# Side-chain swaps in a minibinder against a Brevundimonas Rap1a domain protein

The target is a Rap1a immunity protein domain-containing protein from Brevundimonas.

Target sequence: MILAAMMATALLGADLSDMPTESAADLQCMGLLAVAIDDPAASEELKQQYTGGMMYYLGRLEGRDPARNWIGRMLEYTDSTPVQQVRSHSQRCGQELIAKGQEIFTQLDRQP

Starting minibinder sequence: QPILKKLLKQLKDLLAEILRRKKDGDGPLADLEEMEAQAREQIAEVEAYINAGKKDDDPKTKRFIAHAKFVIIYIKLVLA

Predicted starting complex, target first:
Amino acid sequence: MILAAMMATALLGADLSDMPTESAADLQCMGLLAVAIDDPAASEELKQQYTGGMMYYLGRLEGRDPARNWIGRMLEYTDSTPVQQVRSHSQRCGQELIAKGQEIFTQLDRQP
Amino acid sequence: QPILKKLLKQLKDLLAEILRRKKDGDGPLADLEEMEAQAREQIAEVEAYINAGKKDDDPKTKRFIAHAKFVIIYIKLVLA
């Protein structure tokens, strides 16, 4: 039981089991954007936009736990996780940012 | 209207790539269908602004342009 639980944690998600599920999800998106910025094919405009997305997720993470070094934790995650696994979150993260952007620009559009 | 027309071209190019991927089976169909719906919605809105004669420097048009650029960038993230 104890050994099986420890092994399952290590194999299935142990690299992010040190945080709540919501924070793990946001860290994954911040890490994805960091990897996307590092792509040599990324234009400067694209890098600037993805930096904005990273700031969004960093703000959410720090809002829950302001004492933690979330940038350092993200670097551990991206260093220890195969790039394809990091990139596997691209649909969820991209759609979340599209939806948040729609929310923001709908509110701004109520202004003259 | 040069910015609005540039955005329209960018969105149509993204839609063409999405449709190519659907035809070739290049990626999960559900993801591609969602991105197609997003691209088509944004295309329709950009066309509405162009057809209404909206100027790129009009304040409401500027906010819309910022949103369309945001959508383009994050569709590219989904497709990466």

Every structure and outcome here is a computational prediction, with nothing measured in the lab.

## D31A

Computed binding goes up from the starting design with D31A, in the binder's second helix, and the swap is carried forward. Alanine rests against target Gln91 as the aspartate did, while binder Glu34 gains a hydrogen bond to target Gln95. Removing a nearby negative charge may let Glu34 settle differently, although contacts also shift farther away, around target Phe105.

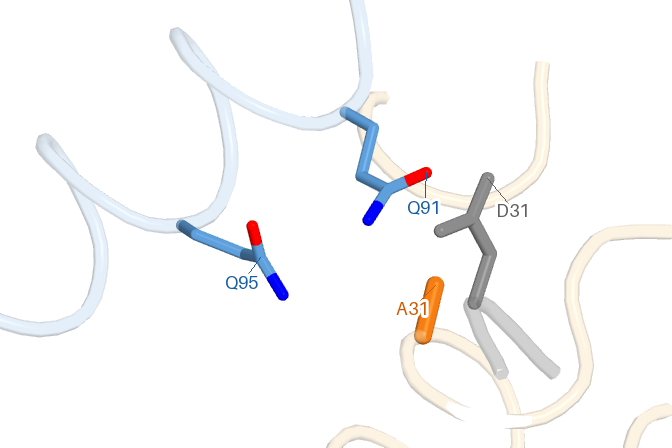
D31A beside target Gln91 and Gln95, with the old side chain gray, the new one orange and target residues blue. Each close-up shows one of several predicted models, with close polar atoms joined by dashes; the text follows the consensus of the predictions, so the two can differ.

## A31D + M35N

Restoring the aspartate while replacing binder Met35, A31D + M35N, raises predicted affinity again, and both swaps stay. Met35 lay against target Ile98, whereas Asn35 hydrogen-bonds to target Gln91 and Gln95. This variant differs from the start only by M35N, so its advantage over the start belongs to the asparagine. An amide both donates and accepts hydrogen bonds, which probably suits these glutamines.

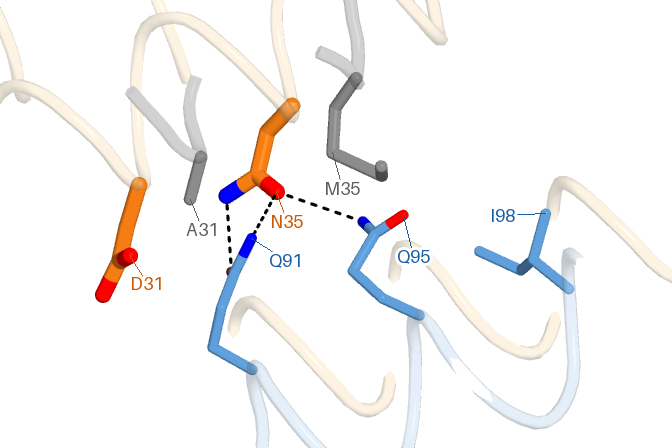
M35N and A31D with target Gln91, Gln95 and Ile98.

## V78I

V78I, near the end of the binder's third helix, is predicted to stabilize the complex and is kept. Isoleucine preserves valine's backbone hydrogen bond to target Ser90 and its packing against Gln91 and Gly94, and it also reaches Gln95. Glycine leaves a hollow on a helix surface, and the extra carbon plausibly fills this one better.

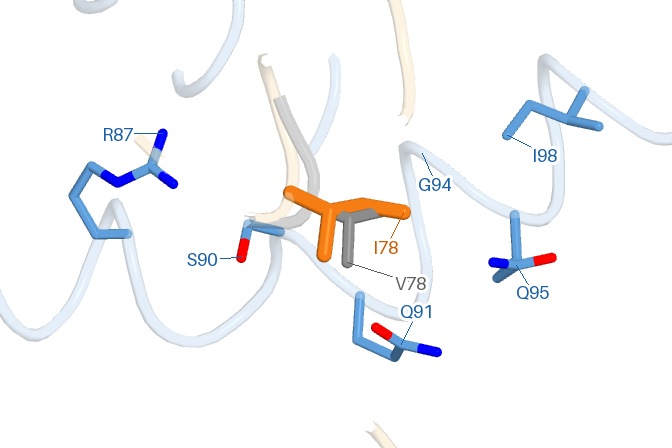
V78I among target Arg87, Ser90, Gln91, Gly94, Gln95 and Ile98.

## K76M

With K76M in the third helix, computed binding goes down sharply, so the lysine stays. Binder Lys76 only grazes target Leu46 and Tyr50, and the methionine variant cannot be placed on the target with any confidence. Such light contacts do not explain so large a loss.

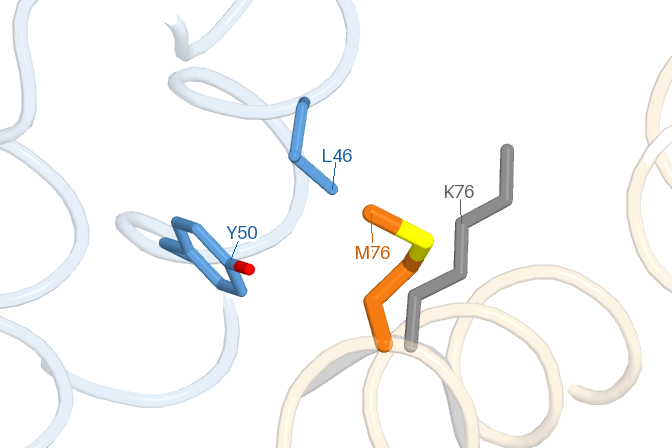
K76M near target Leu46 and Tyr50.

## H67R

Predicted affinity is about the same with H67R, also in the third helix, and the swap is not adopted. Arginine does what histidine did, hydrogen-bonding to target Gln102 and lying against both that residue and Phe105. Elsewhere, binder Arg63 gains a salt bridge to target Asp109 while binder Lys60 leaves target Pro112, so gains and losses may cancel.

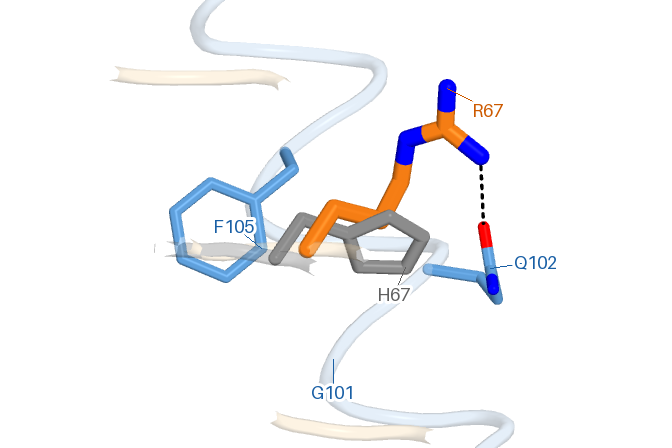
H67R with target Gly101, Gln102 and Phe105.

## I73A

I73A shortens a side chain on the third helix, and computed binding goes up, making this the best design so far. Isoleucine touched target Leu46, Gln49 and Tyr50; alanine packs only against Gln49 but adds a backbone hydrogen bond to Tyr50. Binder Lys69 now forms a salt bridge with target Glu45, and binder Tyr74 reaches target Leu33 and the backbone of Gly53. The smaller residue seems to let the helix seat more closely, to its neighbours' benefit.

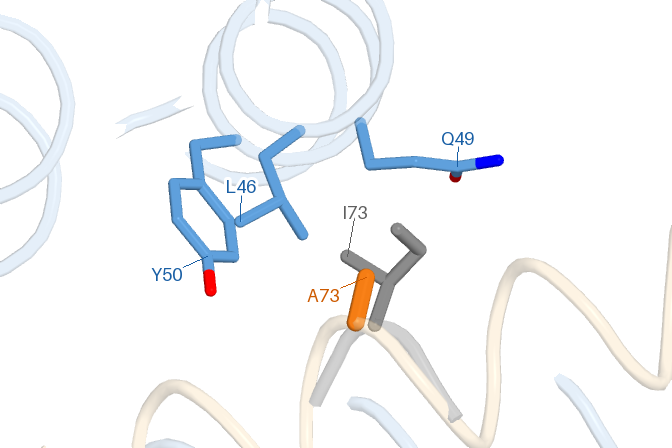
I73A facing target Leu46, Gln49 and Tyr50.

## E34R + Q38Y + K60A + A73V

The combination E34R + Q38Y + K60A + A73V is predicted to destabilize the complex and is dropped. On the binder's second helix, Arg34 hydrogen-bonds to target Gln95 instead of Gln91, and binder Tyr38 adds packing against target Gln95 to the existing Ile98 contact.

On the third helix, Ala60 gives up the lysine's hydrogen bonds to the backbone of target Asp109 and Gln111, along with its contact with Pro112. Binder Val73 puts bulk back against target Leu46 and Tyr50 and loses the backbone hydrogen bond. Either change could hurt, but the four swaps cannot be separated.

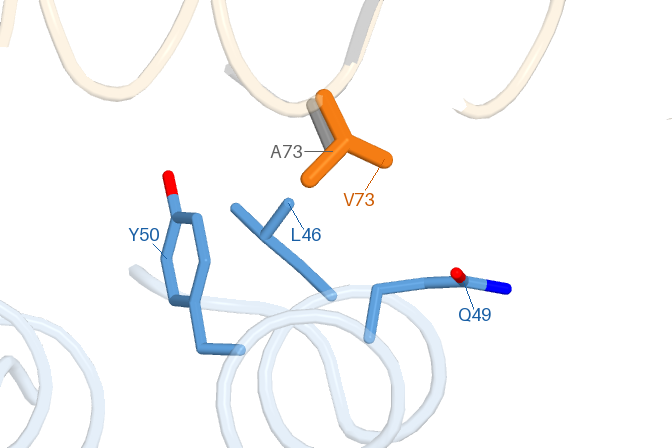
The A73V swap with target Leu46, Gln49 and Tyr50.

## E34S

E34S leaves computed binding essentially unchanged, and the glutamate is retained. Binder Glu34 hydrogen-bonded to target Gln91 and leaned on Gln95, while the short serine scarcely reaches either. Binder Asn35 also loses its bond to target Gln95, which suggests that these particular polar contacts are worth little, perhaps because water can replace them.

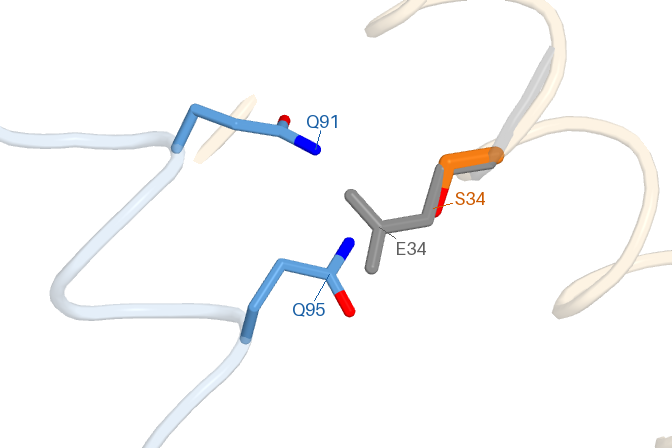
E34S opposite target Gln91 and Gln95.

## R63I + H67L

Predicted affinity is far lower with R63I + H67L, a pair on the third helix, and neither is kept. Binder Ile63 still touches target Leu108 but cannot make arginine's hydrogen bond to its backbone. Binder Leu67 lies against target Ile104 and Phe105, giving up histidine's bond to Gln102. Farther along, binder Leu77 loses target Leu33. Trading polar groups for hydrocarbon may shift the whole helix, although neither swap is tested alone.

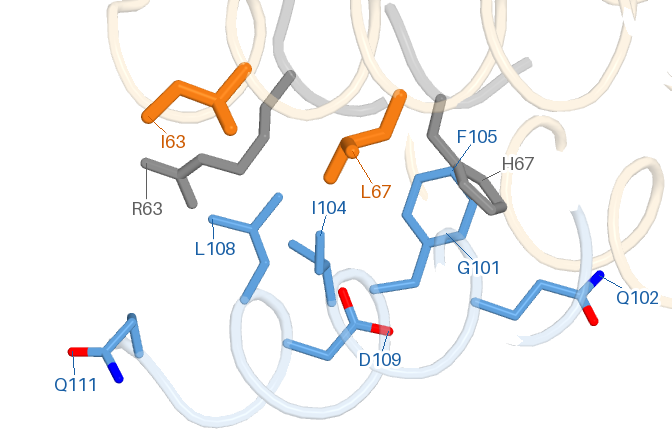
H67L and R63I with target Gln102, Ile104, Phe105, Leu108 and their neighbours.

## L77M

L77M is predicted neither to stabilize nor to destabilize the complex appreciably, so leucine remains. From the end of the third helix, both side chains cover target Leu32, Leu33 and Tyr50, and methionine extends to Cys93 as well. Binder Ile78 meanwhile loses its backbone bond to target Ser90. This hydrophobic patch appears to accept either shape.

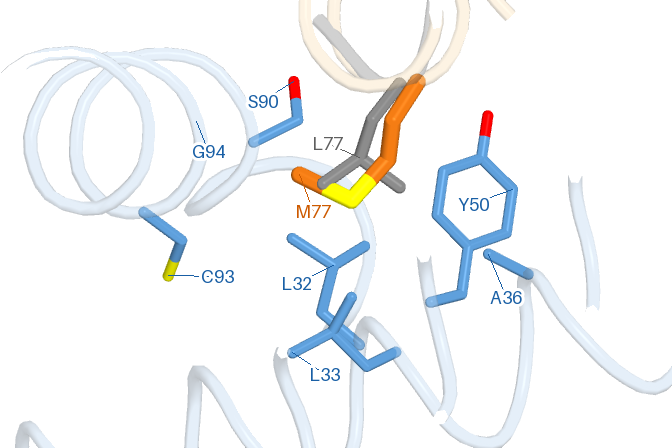
L77M in the target patch that includes Leu32, Leu33, Tyr50 and Cys93.

## I78H

Computed binding goes down steeply with I78H, and the swap is discarded. Histidine gains a hydrogen bond to target Gln91 but forfeits isoleucine's packing against Gly94 and Gln95 and the backbone bond to Ser90. At the other end of the interface, binder Lys60 loses its bonds to the target backbone. A flat, polar ring probably fits over target Gly94 much less well than a branched aliphatic group.

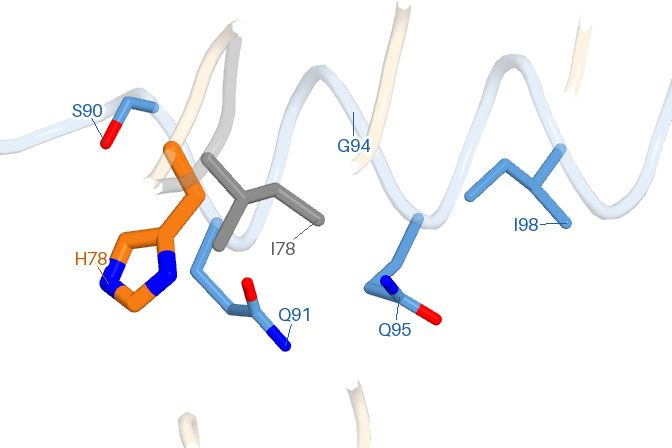
I78H with target Ser90, Gln91, Gly94, Gln95 and Ile98.

## A73L

With A73L, predicted affinity is lower than for the best design so far, which keeps its alanine. Leucine touches target Leu46, Gln49 and Tyr50, as the original isoleucine did, but binder Lys60 and Arg63 lose hydrogen bonds to the target backbone. Alanine has now outranked both residues in single swaps, suggesting that bulk here buys local contact at the expense of the overall fit.

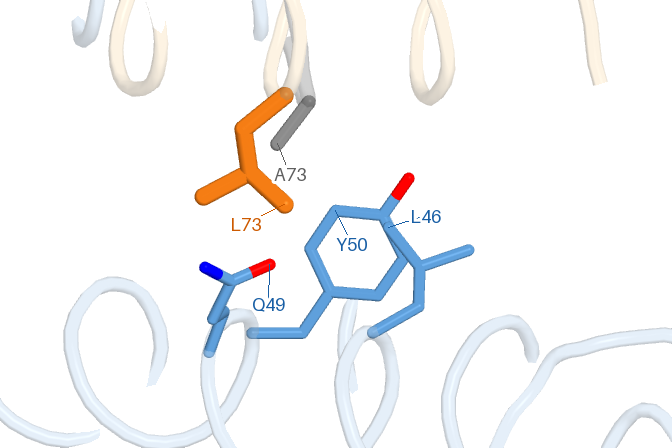
A73L against target Leu46, Gln49 and Tyr50.

## Y74W

Enlarging the neighbouring aromatic residue with Y74W is predicted to destabilize the complex, and the variant is set aside. Binder Tyr74 sits among target Leu33, Tyr50, Gly94, Leu97 and Ile98 and hydrogen-bonds to the backbone of Gln49 and Gly53. Tryptophan touches all of these but makes neither bond. Binder Phe70 also comes off target Leu97, and binder Ala73 loses its bond to target Tyr50, so the rigid indole may be too large for the pocket.

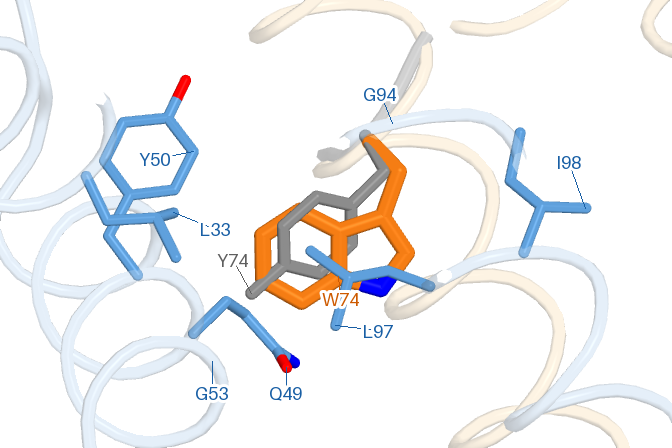
Y74W surrounded by target Leu33, Gln49, Tyr50, Gly53, Gly94, Leu97 and Ile98.

## E34Q + A39V + F70W + Y74M

Predicted affinity is higher with E34Q + A39V + F70W + Y74M, and all four swaps are carried forward. On the binder's second helix, Gln34 hydrogen-bonds to target Gln95 as well as Gln91, while position 39 makes no lasting contact before or after.

On the third helix, Trp70 keeps phenylalanine's packing against target Gln49 and Leu97, leaves Gly101 and adds a hydrogen bond to the Leu97 backbone. Binder Met74 lacks tyrosine's hydrogen bonds but still lies against target Tyr50, Leu97 and Ile98, and binder Ile75 now meets Ile98 too. A flexible methionine might make room for the larger ring one turn away, but no variant isolates any of these swaps.

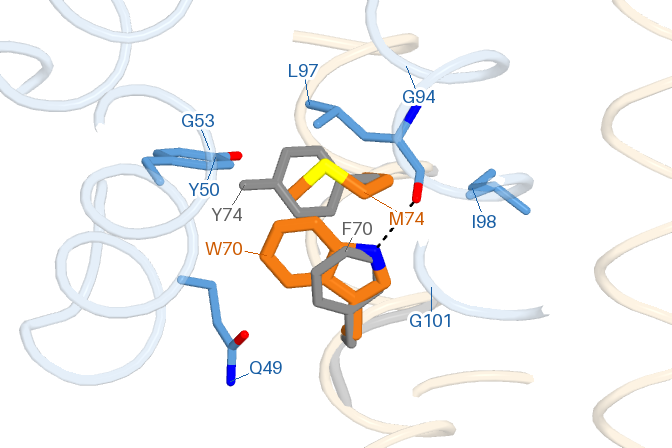
Y74M and F70W with target Gln49, Tyr50, Leu97, Ile98 and nearby glycines.

## Q10E

Computed binding holds about level with Q10E, in the binder's first helix, and the swap is not taken up. Neither glutamine nor glutamate makes a persistent contact with the target, so the added charge presumably lies too far away to matter.

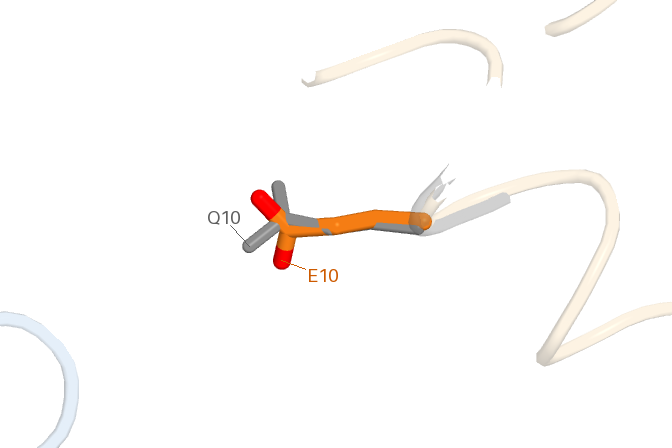
Q10E, with no target residue near enough to draw.

## H67S

H67S makes little difference to predicted affinity, and histidine stays. In the best design so far, binder His67 rests on target Gln102 and Phe105 without its earlier hydrogen bond, and serine keeps only the Phe105 contact. Target Asp109 switches its salt bridge from binder Lys60 to Arg63. With both serine and arginine tolerated, size seems unimportant at position 67, at least among polar residues.

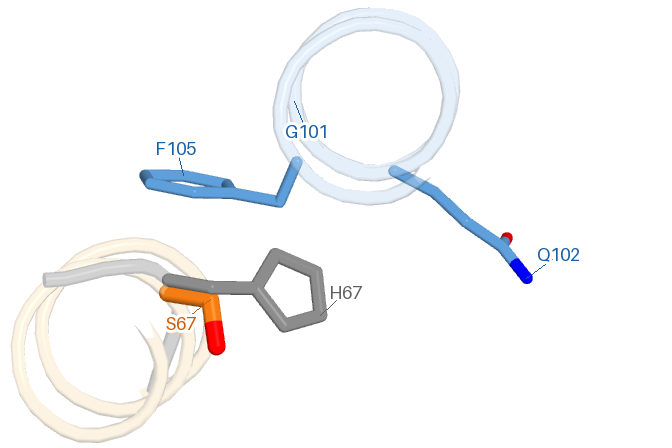
H67S beside target Gly101, Gln102 and Phe105.

## F64M

With F64M in the third helix, computed binding stays about where it was, so phenylalanine is retained. Binder Phe64 lay against target Phe105, whereas methionine finds no consistent partner. Binder Ala66 picks up a contact with that target ring instead, which may offset the loss.

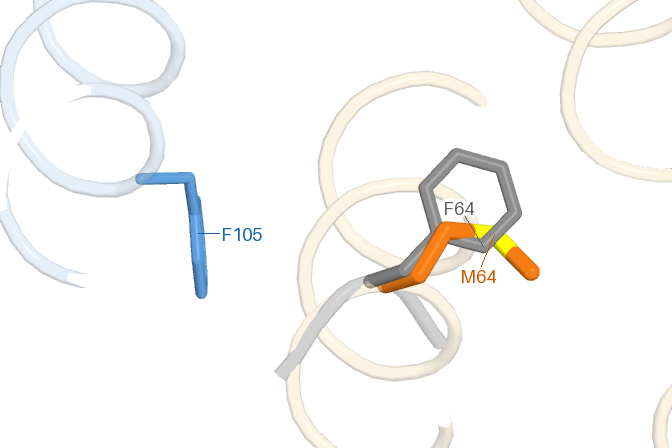
F64M next to target Phe105.

## The design with E34Q + M35N + A39V + F70W + I73A + Y74M + V78I

The best design overall is the variant that added E34Q + A39V + F70W + Y74M to M35N, V78I and I73A. Its predicted affinity is far higher than that of the start, and its interface is modelled with confidence.

Final sequence: QPILKKLLKQLKDLLAEILRRKKDGDGPLADLEQNEAQVREQIAEVEAYINAGKKDDDPKTKRFIAHAKWVIAMIKLILA

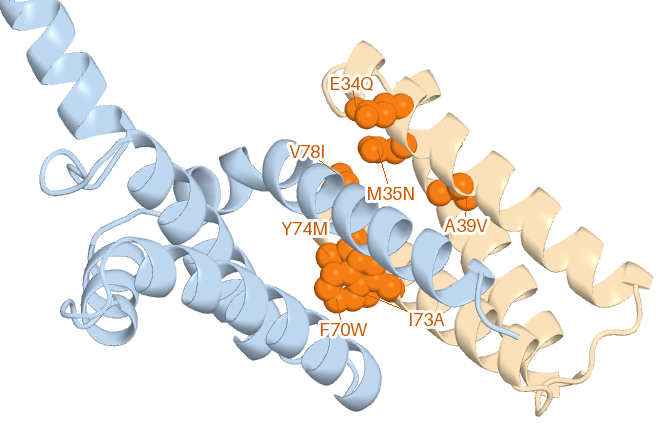
The whole final complex, with the target pale blue, the binder pale orange and side chains that differ from the start as orange spheres.

## What the predictions favor

The binder's third helix carries most of the interface. The predictions favor hydrophobic residues at 70 and 74 against the target surface around Tyr50, Leu97 and Ile98, with Trp70 and Met74 supported only as part of a group. They also favor a small alanine at 73, leucine or methionine at 77 against target Leu32 and Leu33, and isoleucine at 78 over target Gly94.

Polar residues flank this core. Binder Asn35 suits the target's Gln91 region, and binder Lys60 and Arg63 reach the target backbone from Leu108 to Pro112, though these two were replaced only in combinations. Binder positions 10, 34, 64 and 67 tolerate the single swaps tried.

For higher predicted affinity, avoid bulk at binder position 73, tryptophan at 74, histidine at 78, and hydrophobic swaps at 63 and 67 together. Keep binder Lys76 as well, since methionine there is far more costly than its contacts would suggest.